# Shaping a minibinder for a DUF3572 protein

An asparagine sat at the centre of the binding site, a polar side chain beside a hydrophobic patch rich in leucine. It belonged to the target, a DUF3572 domain-containing protein from a Rhodospirillaceae bacterium, which an 83-residue minibinder approached mainly through its first helix. Nothing here was measured: every structure and every effect on binding was predicted.

Target sequence: MPPSTNYDIESAETLALKAINFILADENLQQGFMATSGIAPEDFKALLGSPDFLGGVLDFLLGNEEQLIKFCEEYEINPADPARARHAFPGAVLDY

Starting binder: SRSFAVFLEVLTIYFHLLKYALRIGLEERAREFARSILRRIRGALGEEEVSEEDVDEFIEEMKRIKSAEEFVDYVRRLLRRAR

The predicted pose of the binder on its target:
Amino acid sequence: MPPSTNYDIESAETLALKAINFILADENLQQGFMATSGIAPEDFKALLGSPDFLGGVLDFLLGNEEQLIKFCEEYEINPADPARARHAFPGAVLDY
Amino acid sequence: SRSFAVFLEVLTIYFHLLKYALRIGLEERAREFARSILRRIRGALGEEEVSEEDVDEFIEEMKRIKSAEEFVDYVRRLLRRAR
């Protein structure tokens, strides 16, 4: 088995939930996320258990370097961890 | 623990969604988020039922809470007192 250098699914889920909270705490970031994703706030409850959705949340931050840096600073997360965690969810490379 | 951290993150997400629903006047949706929070808290305390009166009281408390930090403090106090 390979060394445990990858982000496991449970840690990735926790990081993605923190990312959602980071996004929802800022009205401008919240609006940007919902406009980009087409997701309404009422849809979050059904989507929180979806690995595809959690991967998409990380993609949103990974595509916005300024916000990604702020997220990692605020939550005291290693800046390499969001990209590593992304690979625990489906669609990181192979959804096409 | 990992499960407690996830518990708090999910509750905080529902808190933000509740505040959003209140801000734009979606009363029944705000009540649904409030019920979701209360059921999770009461499940953690080993309690069973959430009445509509409980929901009313909880929403009034959530209106007084201004931030996620305050919300988390509120939840931790509830769990500490029951234990």
């Amino acid at each position: 088995m390979p060394p445990s250098t990858n982000y496991d699914i449970e840690s990735a889920e926790t990081l993605a939930l923190k990312a959602i909270n980071f996004i929802l705490a800022d009205e401008n970031l919240q609006q940007g996320f919902m406009a980009t994703s087409g997701i309404a706030p009422e849809d979050f409850k059904a989507l929180l258990g979806s690995p595809d959705f959690l991967g998409g949340v990380l993609d949103f931050l990974l595509g916005n370097e300024e916000q990604l840096i702020k997220f990692c600073e605020e939550y005291e997360i290693n800046p390499a961890d969001p990209a590593r965690a992304r690979h625990a969810f489906p669609g990181a490379v192979l959804d096409y | 623990s990992r499960s407690f951290a996830v518990f708090l993150e999910v509750l905080t997400i529902y808190f933000h969604l509740l505040k959003y629903a209140l801000r734009i006047g979606l009363e029944e949706r705000a009540r649904e988020f409030a019920r979701s929070i209360l059921r999770r808290i009461r499940g953690a305390l080993g309690e069973e039922e959430v009445s509509e009166e409980d929901v009313d009281e909880f929403i009034e408390e959530m209106k007084r809470i201004k931030s996620a930090e305050e919300f988390v403090d509120y939840v931790r106090r509830l769990l500490r007192r029951a234990r």

That asparagine was target Asn21. Each step made one or more substitutions in the working design, meaning the best binder so far, and was compared with it.

## Step 1: Tyr20Ile

Binder Tyr20, late in the first helix, rested against target Pro41 and was changed to isoleucine. Predicted affinity fell sharply, and the starting design stayed.

The variant could not be placed reliably on the target. Aromatic rings stack well on proline, and this version of the binder may have depended on that contact to secure one end of its helix.

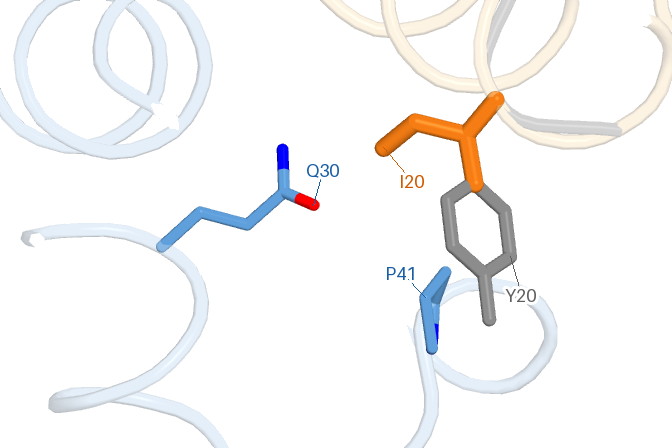
Tyr20Ile laid onto the earlier pose, with the old side chain in gray, the new one in orange, and target Gln30 and Pro41 in blue. Dashes in these pictures mark polar contacts in a single prediction; the discussion ignores those that don't recur across predictions.

## Step 2: Arg2Lys, Leu17Lys, Glu32Asn and Ser36His

Binder Arg2 formed a salt bridge with target Glu10 and a hydrogen bond with Ser11, while binder Leu17 nestled among target Leu24, Pro41 and Phe44. On the binder's second helix, Glu32 grazed target Lys45 and Ser36 hydrogen-bonded to it. The four substitutions yielded a binder expected to grip far less firmly, and none was kept.

No dependable binding arrangement emerged. Leu17Lys was the natural suspect, since it put a charge into a hydrophobic cluster, but it was never tested alone.

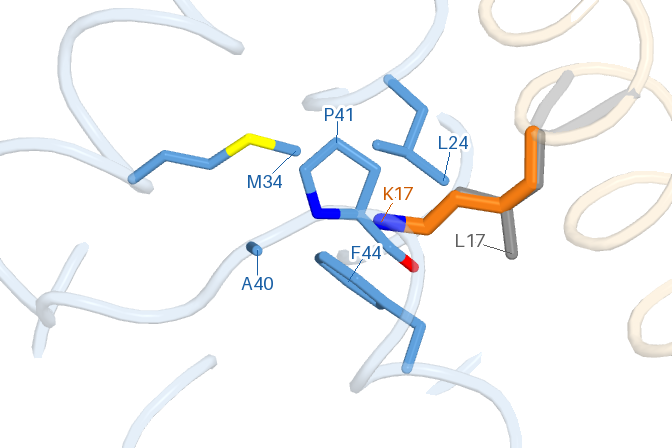
Leu17Lys overlaid on the earlier pose, near target Leu24, Met34, Pro41 and Phe44.

## Step 3: Ile13Pro

Binder Ile13 lay against target Leu17, Ile20 and Leu48 and shared a backbone hydrogen bond with Asn21. With proline there, recognition was predicted to deteriorate severely, so isoleucine remained.

The binder's position became uncertain. Proline lacks the amide hydrogen that a helix needs, so it probably distorted the main binding helix as well as removing a well-fitted side chain.

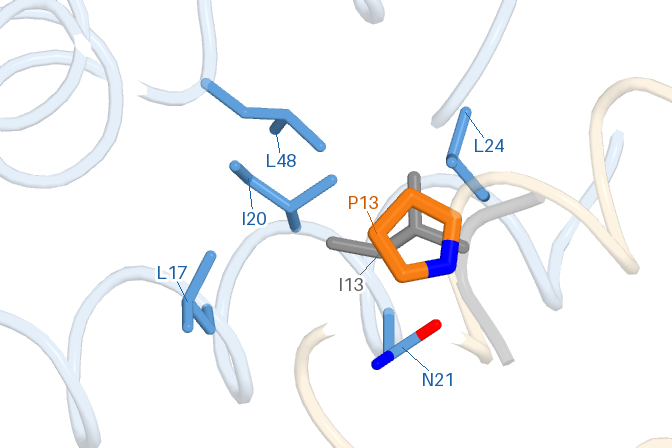
Ile13Pro placed on the earlier pose, among target Leu17, Ile20, Asn21 and Leu48.

## Step 4: Val10Ile

Binder Val10 only just reached target Leu17 and Leu48, and isoleucine lengthened it by one carbon. Set against the working design, the variant was predicted to bind tighter, and Val10Ile was carried forward.

Ile10 now made solid contact with target Leu17. The extra carbon likely closed a small gap while preserving the branched, hydrophobic character of valine.

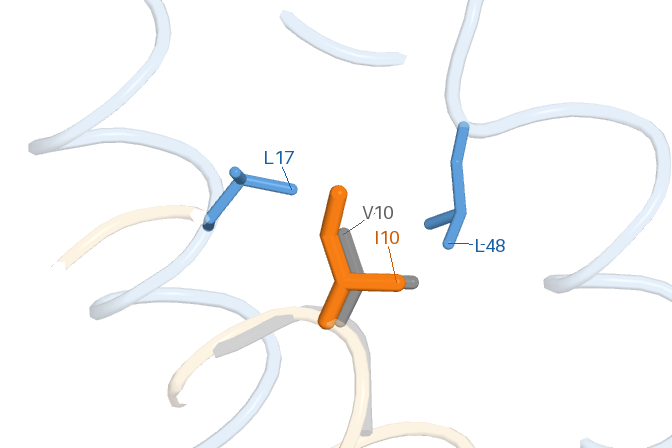
Val10Ile beside target Leu17 and Leu48.

## Step 5: Ile10Asp

The binder's new Ile10, seated on target Leu17, was replaced by aspartate. The computed result was far worse, and isoleucine was retained.

Asp10 lost that contact and merely brushed target Leu48. A carboxylate gives up favourable interactions with water when it enters an interface, and leucines offer nothing in return, which probably explained the penalty.

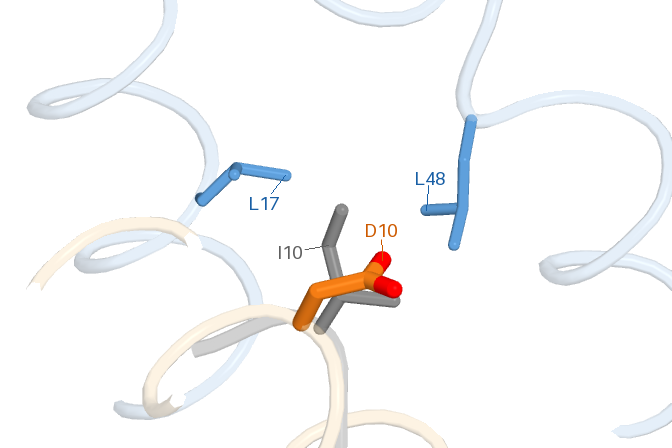
Ile10Asp facing target Leu17 and Leu48.

## Step 6: Arg2Gln, His16Arg, Leu17Ile and Leu26Phe

Binder Arg2 paired with target Asp8 and Glu10 and hydrogen-bonded to Ser11, and binder His16 covered target Leu24 and Ala25. Binder Leu17 touched target Leu24, Pro41, Phe44 and Lys45, while Leu26, in a binder loop, leaned on target Glu42. In the prediction, the combination looked like a large step backward, and it was dropped.

There was no trustworthy complex to inspect. A charge at position 16 or altered branching at 17 could have spoiled the packing, but the four effects could not be separated.

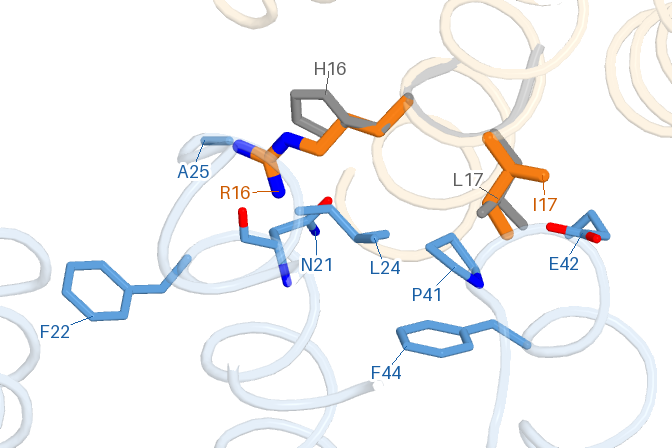
Leu17Ile and His16Arg superimposed on the earlier pose, with target Leu24, Ala25, Pro41 and Phe44.

## Step 7: Ile13Arg

Arginine replaced binder Ile13 in the patch formed by target Leu17, Ile20 and Leu48. Modelled affinity dropped steeply, leaving the working design unchanged.

The variant found no convincing placement. Arginine is long and charged, and this nonpolar patch presumably offered neither a suitable shape nor a partner for the charge.

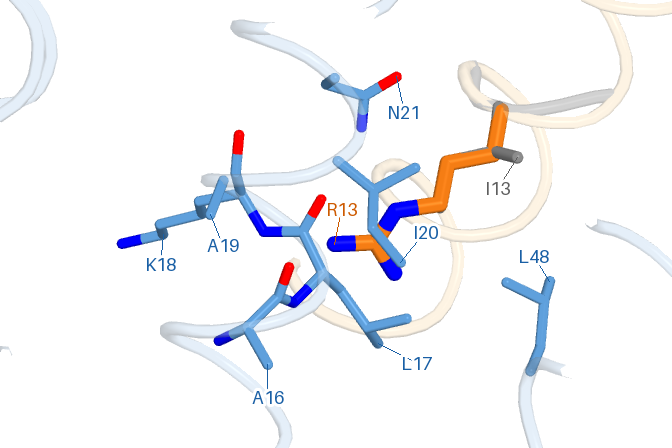
Ile13Arg set on the earlier pose, surrounded by target Leu17, Ile20, Asn21 and Leu48.

## Step 8: His16Ala

Binder His16, whose ring lay over target Leu24 and Ala25, was trimmed to alanine. This yielded a binder predicted to hold the target much less firmly, so histidine stayed.

The complex was no longer well defined. Because alanine suits helices, the likelier cause was the missing ring, whose surface a methyl group could not replace.

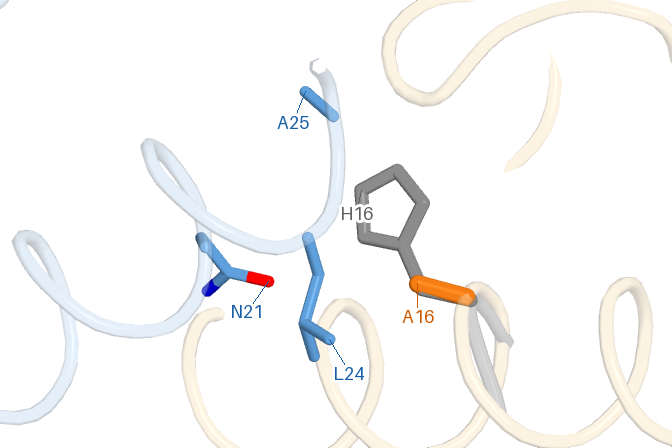
His16Ala mapped onto the earlier pose, next to target Asn21, Leu24 and Ala25.

## Step 9: Glu9Asp, Ile10Tyr, Leu26Ile and Ser36Thr

Binder Glu9 ran along target Leu17 and Lys18 and hydrogen-bonded to Asn21. Binder Ile10, Leu26 and Ser36 contacted target Leu17, Glu42 and Lys45, respectively. With all four changed, recognition was expected to continue about unaltered, and the set was not adopted.

Asp9 gained a salt bridge with target Lys18 but kept only the backbone hydrogen bond to Asn21. Tyr10 reached target Leu17 and Leu48, whereas Ile26 lost steady contact and Thr36 scarcely met target Lys45. Elsewhere, binder Tyr20 picked up target Met34, and binder Arg2 released target Asp8. Gains and losses may have cancelled. At least in this company, position 10 accommodated an aromatic ring.

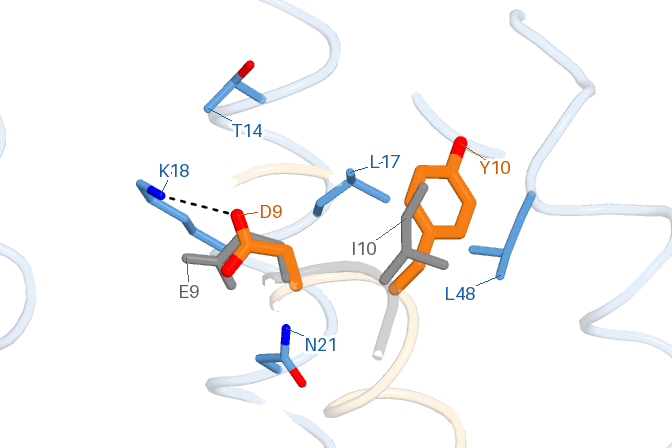
Glu9Asp and Ile10Tyr with target Leu17, Lys18, Asn21 and Leu48.

## Step 10: Ile24Arg

Binder Ile24, near the end of the first helix, had no lasting contact with the target. Compared with the working design, the arginine variant was modelled as the tighter binder, and Ile24Arg joined Val10Ile.

Arg24 made no steady contact either, although binder Tyr20 gained a hydrogen bond to target Glu42 and binder Arg2 lost its salt bridge to target Asp8. The contacts did not clearly explain the gain. Possibly the added positive charge complemented this acidic target from a distance.

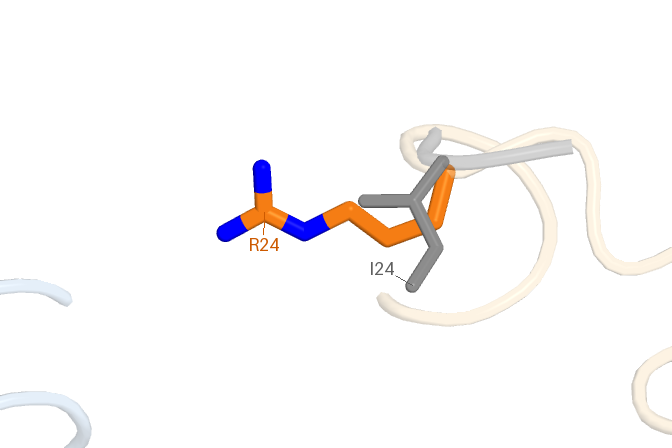
Ile24Arg, with no target residue close enough to be drawn.

## Step 11: Thr12Val

Binder Thr12 sat against target Asn21, and valine exchanged its hydroxyl for a methyl group. Predicted binding was worse, and threonine was kept.

Val12 still touched the asparagine, but contacts shifted elsewhere. Among them, binder Val6 moved from target Thr14 to Leu17, and target Glu42 lost its hydrogen bond with binder Tyr20 while gaining a salt bridge with binder Arg29. A hydroxyl may be the better neighbour for a polar amide, though these mixed changes did not establish a cause.

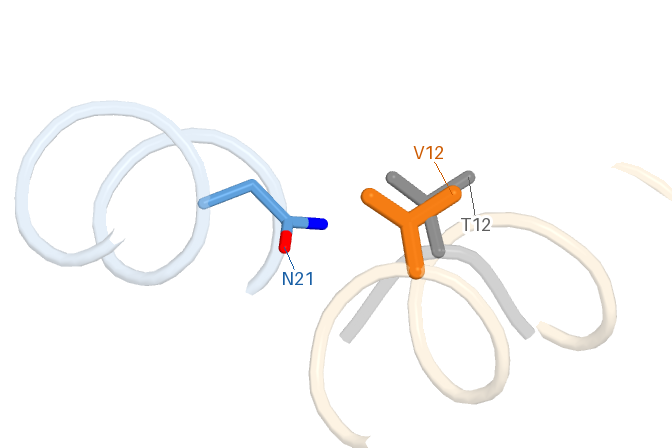
Thr12Val against target Asn21.

## Step 12: His16Lys

Lysine took the place of binder His16 over target Leu24 and Ala25. As computed, the mutant looked like a major setback, and it was discarded.

Lys16 still touched target Leu24 and added a hydrogen bond to the backbone of Asn21, but it lost Ala25. Together with the alanine result, this suggested that the site favoured a compact ring, for which a flexible charged chain was a poor substitute even with an extra hydrogen bond.

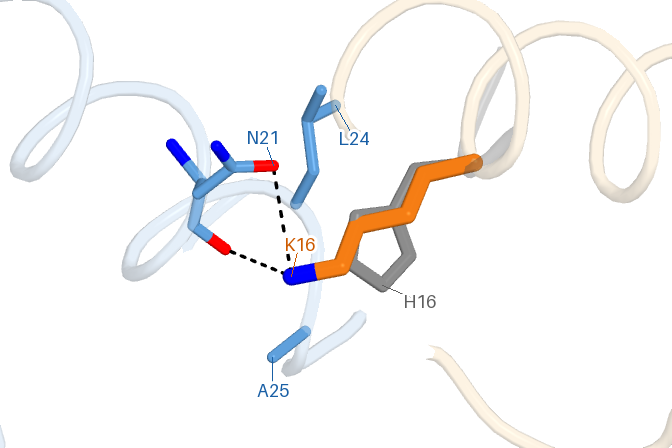
His16Lys alongside target Asn21, Leu24 and Ala25.

## Step 13: Glu9Trp

Binder Glu9, which contacted target Leu17 and Lys18 and hydrogen-bonded to Asn21, became tryptophan. Predicted affinity fell a long way, and glutamate remained.

The binder adopted a different pose, with Trp9 against target Pro41, across the site from the former partners. The bulky ring probably could not fit the original position or reproduce its polar interactions.

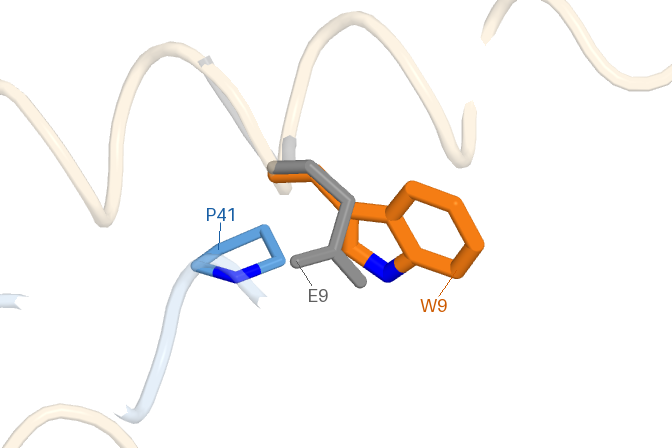
Glu9Trp near target Pro41, with the old binder laid onto the new pose.

## Step 14: Arg2Asp

Binder Arg2 made a salt bridge with target Glu10 and a hydrogen bond with Ser11. Reversing its charge with aspartate yielded a binder predicted to grip about as firmly, and the working design kept arginine.

Asp2 held no steady contact, so both interactions had vanished at little apparent cost. Polar pairs at a helix tip often contribute little, because the tip frays and water competes for both partners, and that may have applied here.

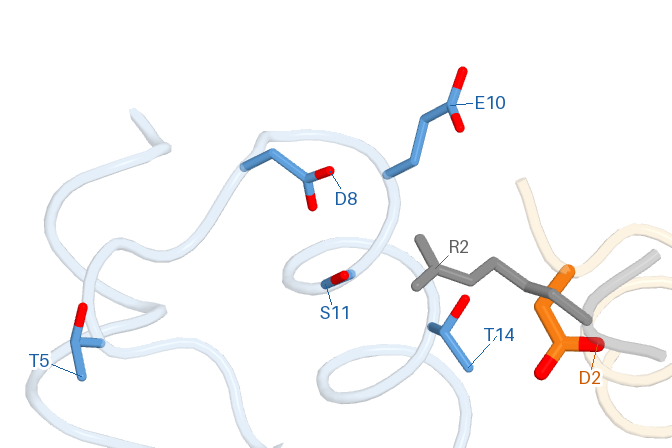
Arg2Asp with target Asp8, Glu10, Ser11 and Thr14.

## Step 15: Ile13Trp

Binder Ile13, in its seat among target Leu17, Ile20 and Leu48, was enlarged to tryptophan. Recognition was expected to deteriorate, and the substitution was set aside.

The pose changed, and Trp13 instead met target Leu24, Phe33, Met34, Ile39 and Phe44. The penalty was milder than for proline or arginine, perhaps because the ring found another hydrophobic surface. The original seat nevertheless seemed to select for size as well as hydrophobicity.

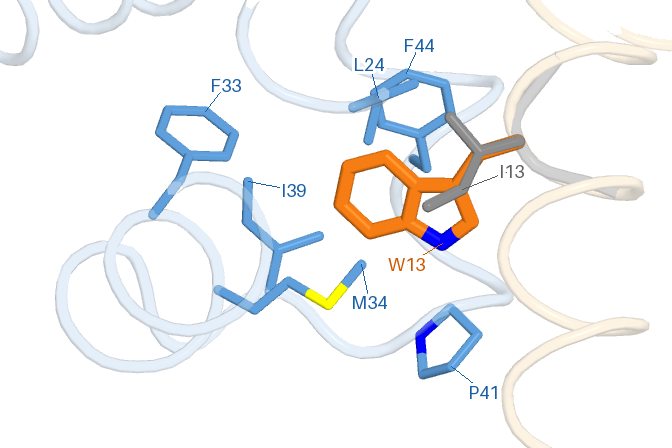
Ile13Trp among target Leu24, Phe33, Met34, Ile39 and Phe44, with the old binder laid onto the new pose.

## Step 16: Glu9Arg, Ile13Leu, Leu17Tyr and Leu26Gly

Binder Glu9 and Ile13 engaged the region around target Leu17 and Asn21. Binder Leu17 filled the space by target Leu24, Pro41, Phe44 and Lys45, and binder Leu26 lightly touched target Glu42. Against the working design, the variant was predicted to bind far more weakly, and all four substitutions were rejected.

Its placement was unresolved. Arg9 might have been repelled by target Lys18, and the new shapes at 13 and 17 might have fitted badly, but no single substitution could be blamed.

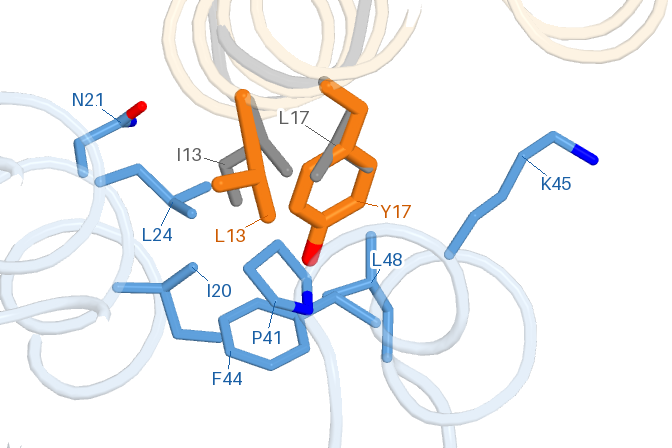
Leu17Tyr and Ile13Leu laid over the earlier pose, with target Ile20, Leu24, Pro41, Phe44 and Leu48.

## Step 17: Ala5Glu, Val6Ile, Leu26Arg and Leu78Ile

Binder Ala5 and Leu78, the latter in the fourth helix, had no steady target partners. Binder Val6 rested on target Thr14, and binder Leu26 skimmed target Glu42. Computed binding was better, and all four substitutions entered the working design.

Glu5 lay against target Thr14 and formed a salt bridge with Lys18, while Arg26 formed another with target Glu42. Ile6 made only glancing contacts, and Ile78 had no steady ones. Binder Arg2 settled onto target Ser11 and Thr14, whereas binder Tyr20 and Arg29 gave up contacts with target Glu42, and Arg29 also released target Asp43. New charge pairs at opposite ends of the interface plausibly supplied the gain, though neither was tested alone.

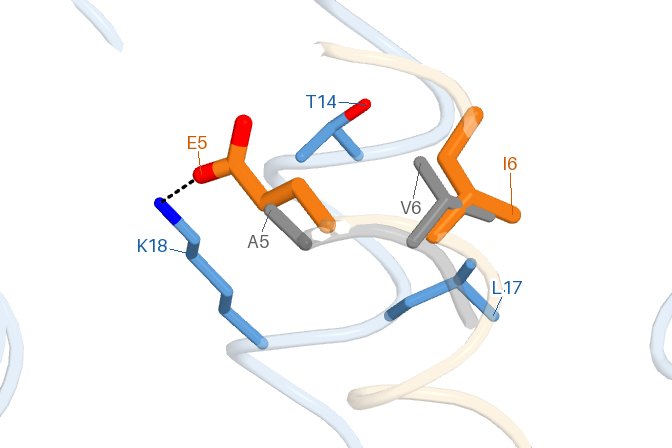
Val6Ile and Ala5Glu beside target Thr14, Leu17 and Lys18.

## Step 18: Tyr20Ile

Binder Tyr20 still lay on target Pro41 when isoleucine was tried there again. This time the prediction looked like a wash, and tyrosine stayed.

Ile20 only brushed target Leu24, Gln30 and Pro41, and binder Leu17 lost its contact with target Phe44. The substitutions accumulated since step 1 had perhaps anchored the binder well enough to make the ring dispensable. The predicted cost of a substitution depended on the design that received it.

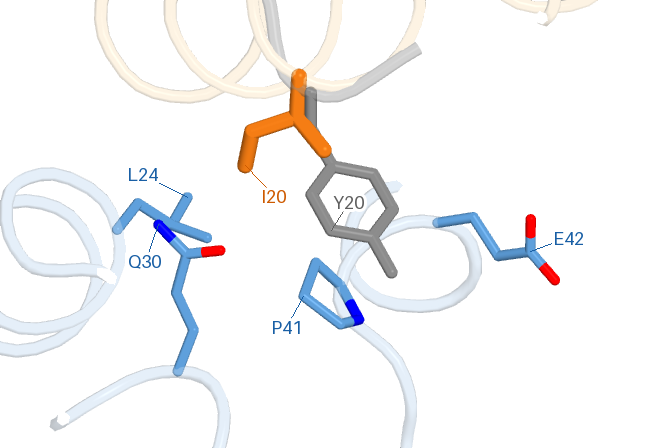
Tyr20Ile near target Leu24, Gln30, Pro41 and Glu42.

## What this target wants from a binder

The best design came from step 17 and was predicted to bind far better than the start. It carried Ala5Glu, Val6Ile, Val10Ile, Ile24Arg, Leu26Arg and Leu78Ile.

Final binder: SRSFEIFLEILTIYFHLLKYALRRGREERAREFARSILRRIRGALGEEEVSEEDVDEFIEEMKRIKSAEEFVDYVRRILRRAR

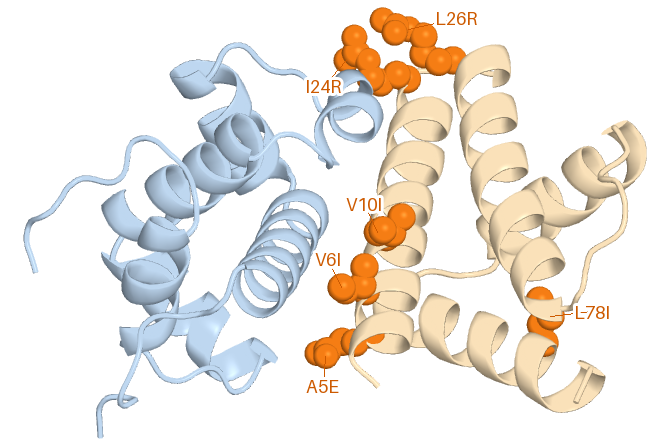
The final complex, with the target in pale blue, the binder in pale orange and the side chains that differ from the start as orange spheres.

The predictions favoured a helix with a closely fitted hydrophobic face. Binder Ile13 sat on target Leu17, Ile20 and Leu48, supported by isoleucine at binder position 10. Binder Leu17 covered target Leu24, Pro41 and Phe44, although it was only ever changed in combinations. Around target Asn21 and Ala25, the preferred binder residues were an acid at 9, threonine at 12 and histidine at 16.

At the edges, the predictions favoured a set that included binder Glu5 opposite target Lys18 and binder Arg26 opposite target Glu42. Arginine at binder position 24 helped without steady contact. Position 2 tolerated charge reversal, and the ring at 20 mattered in the starting design but little in the final one.

The predictions argued against charge at binder positions 10 and 13, proline or tryptophan at 13, tryptophan at 9, valine at 12 and loss of the ring at 16.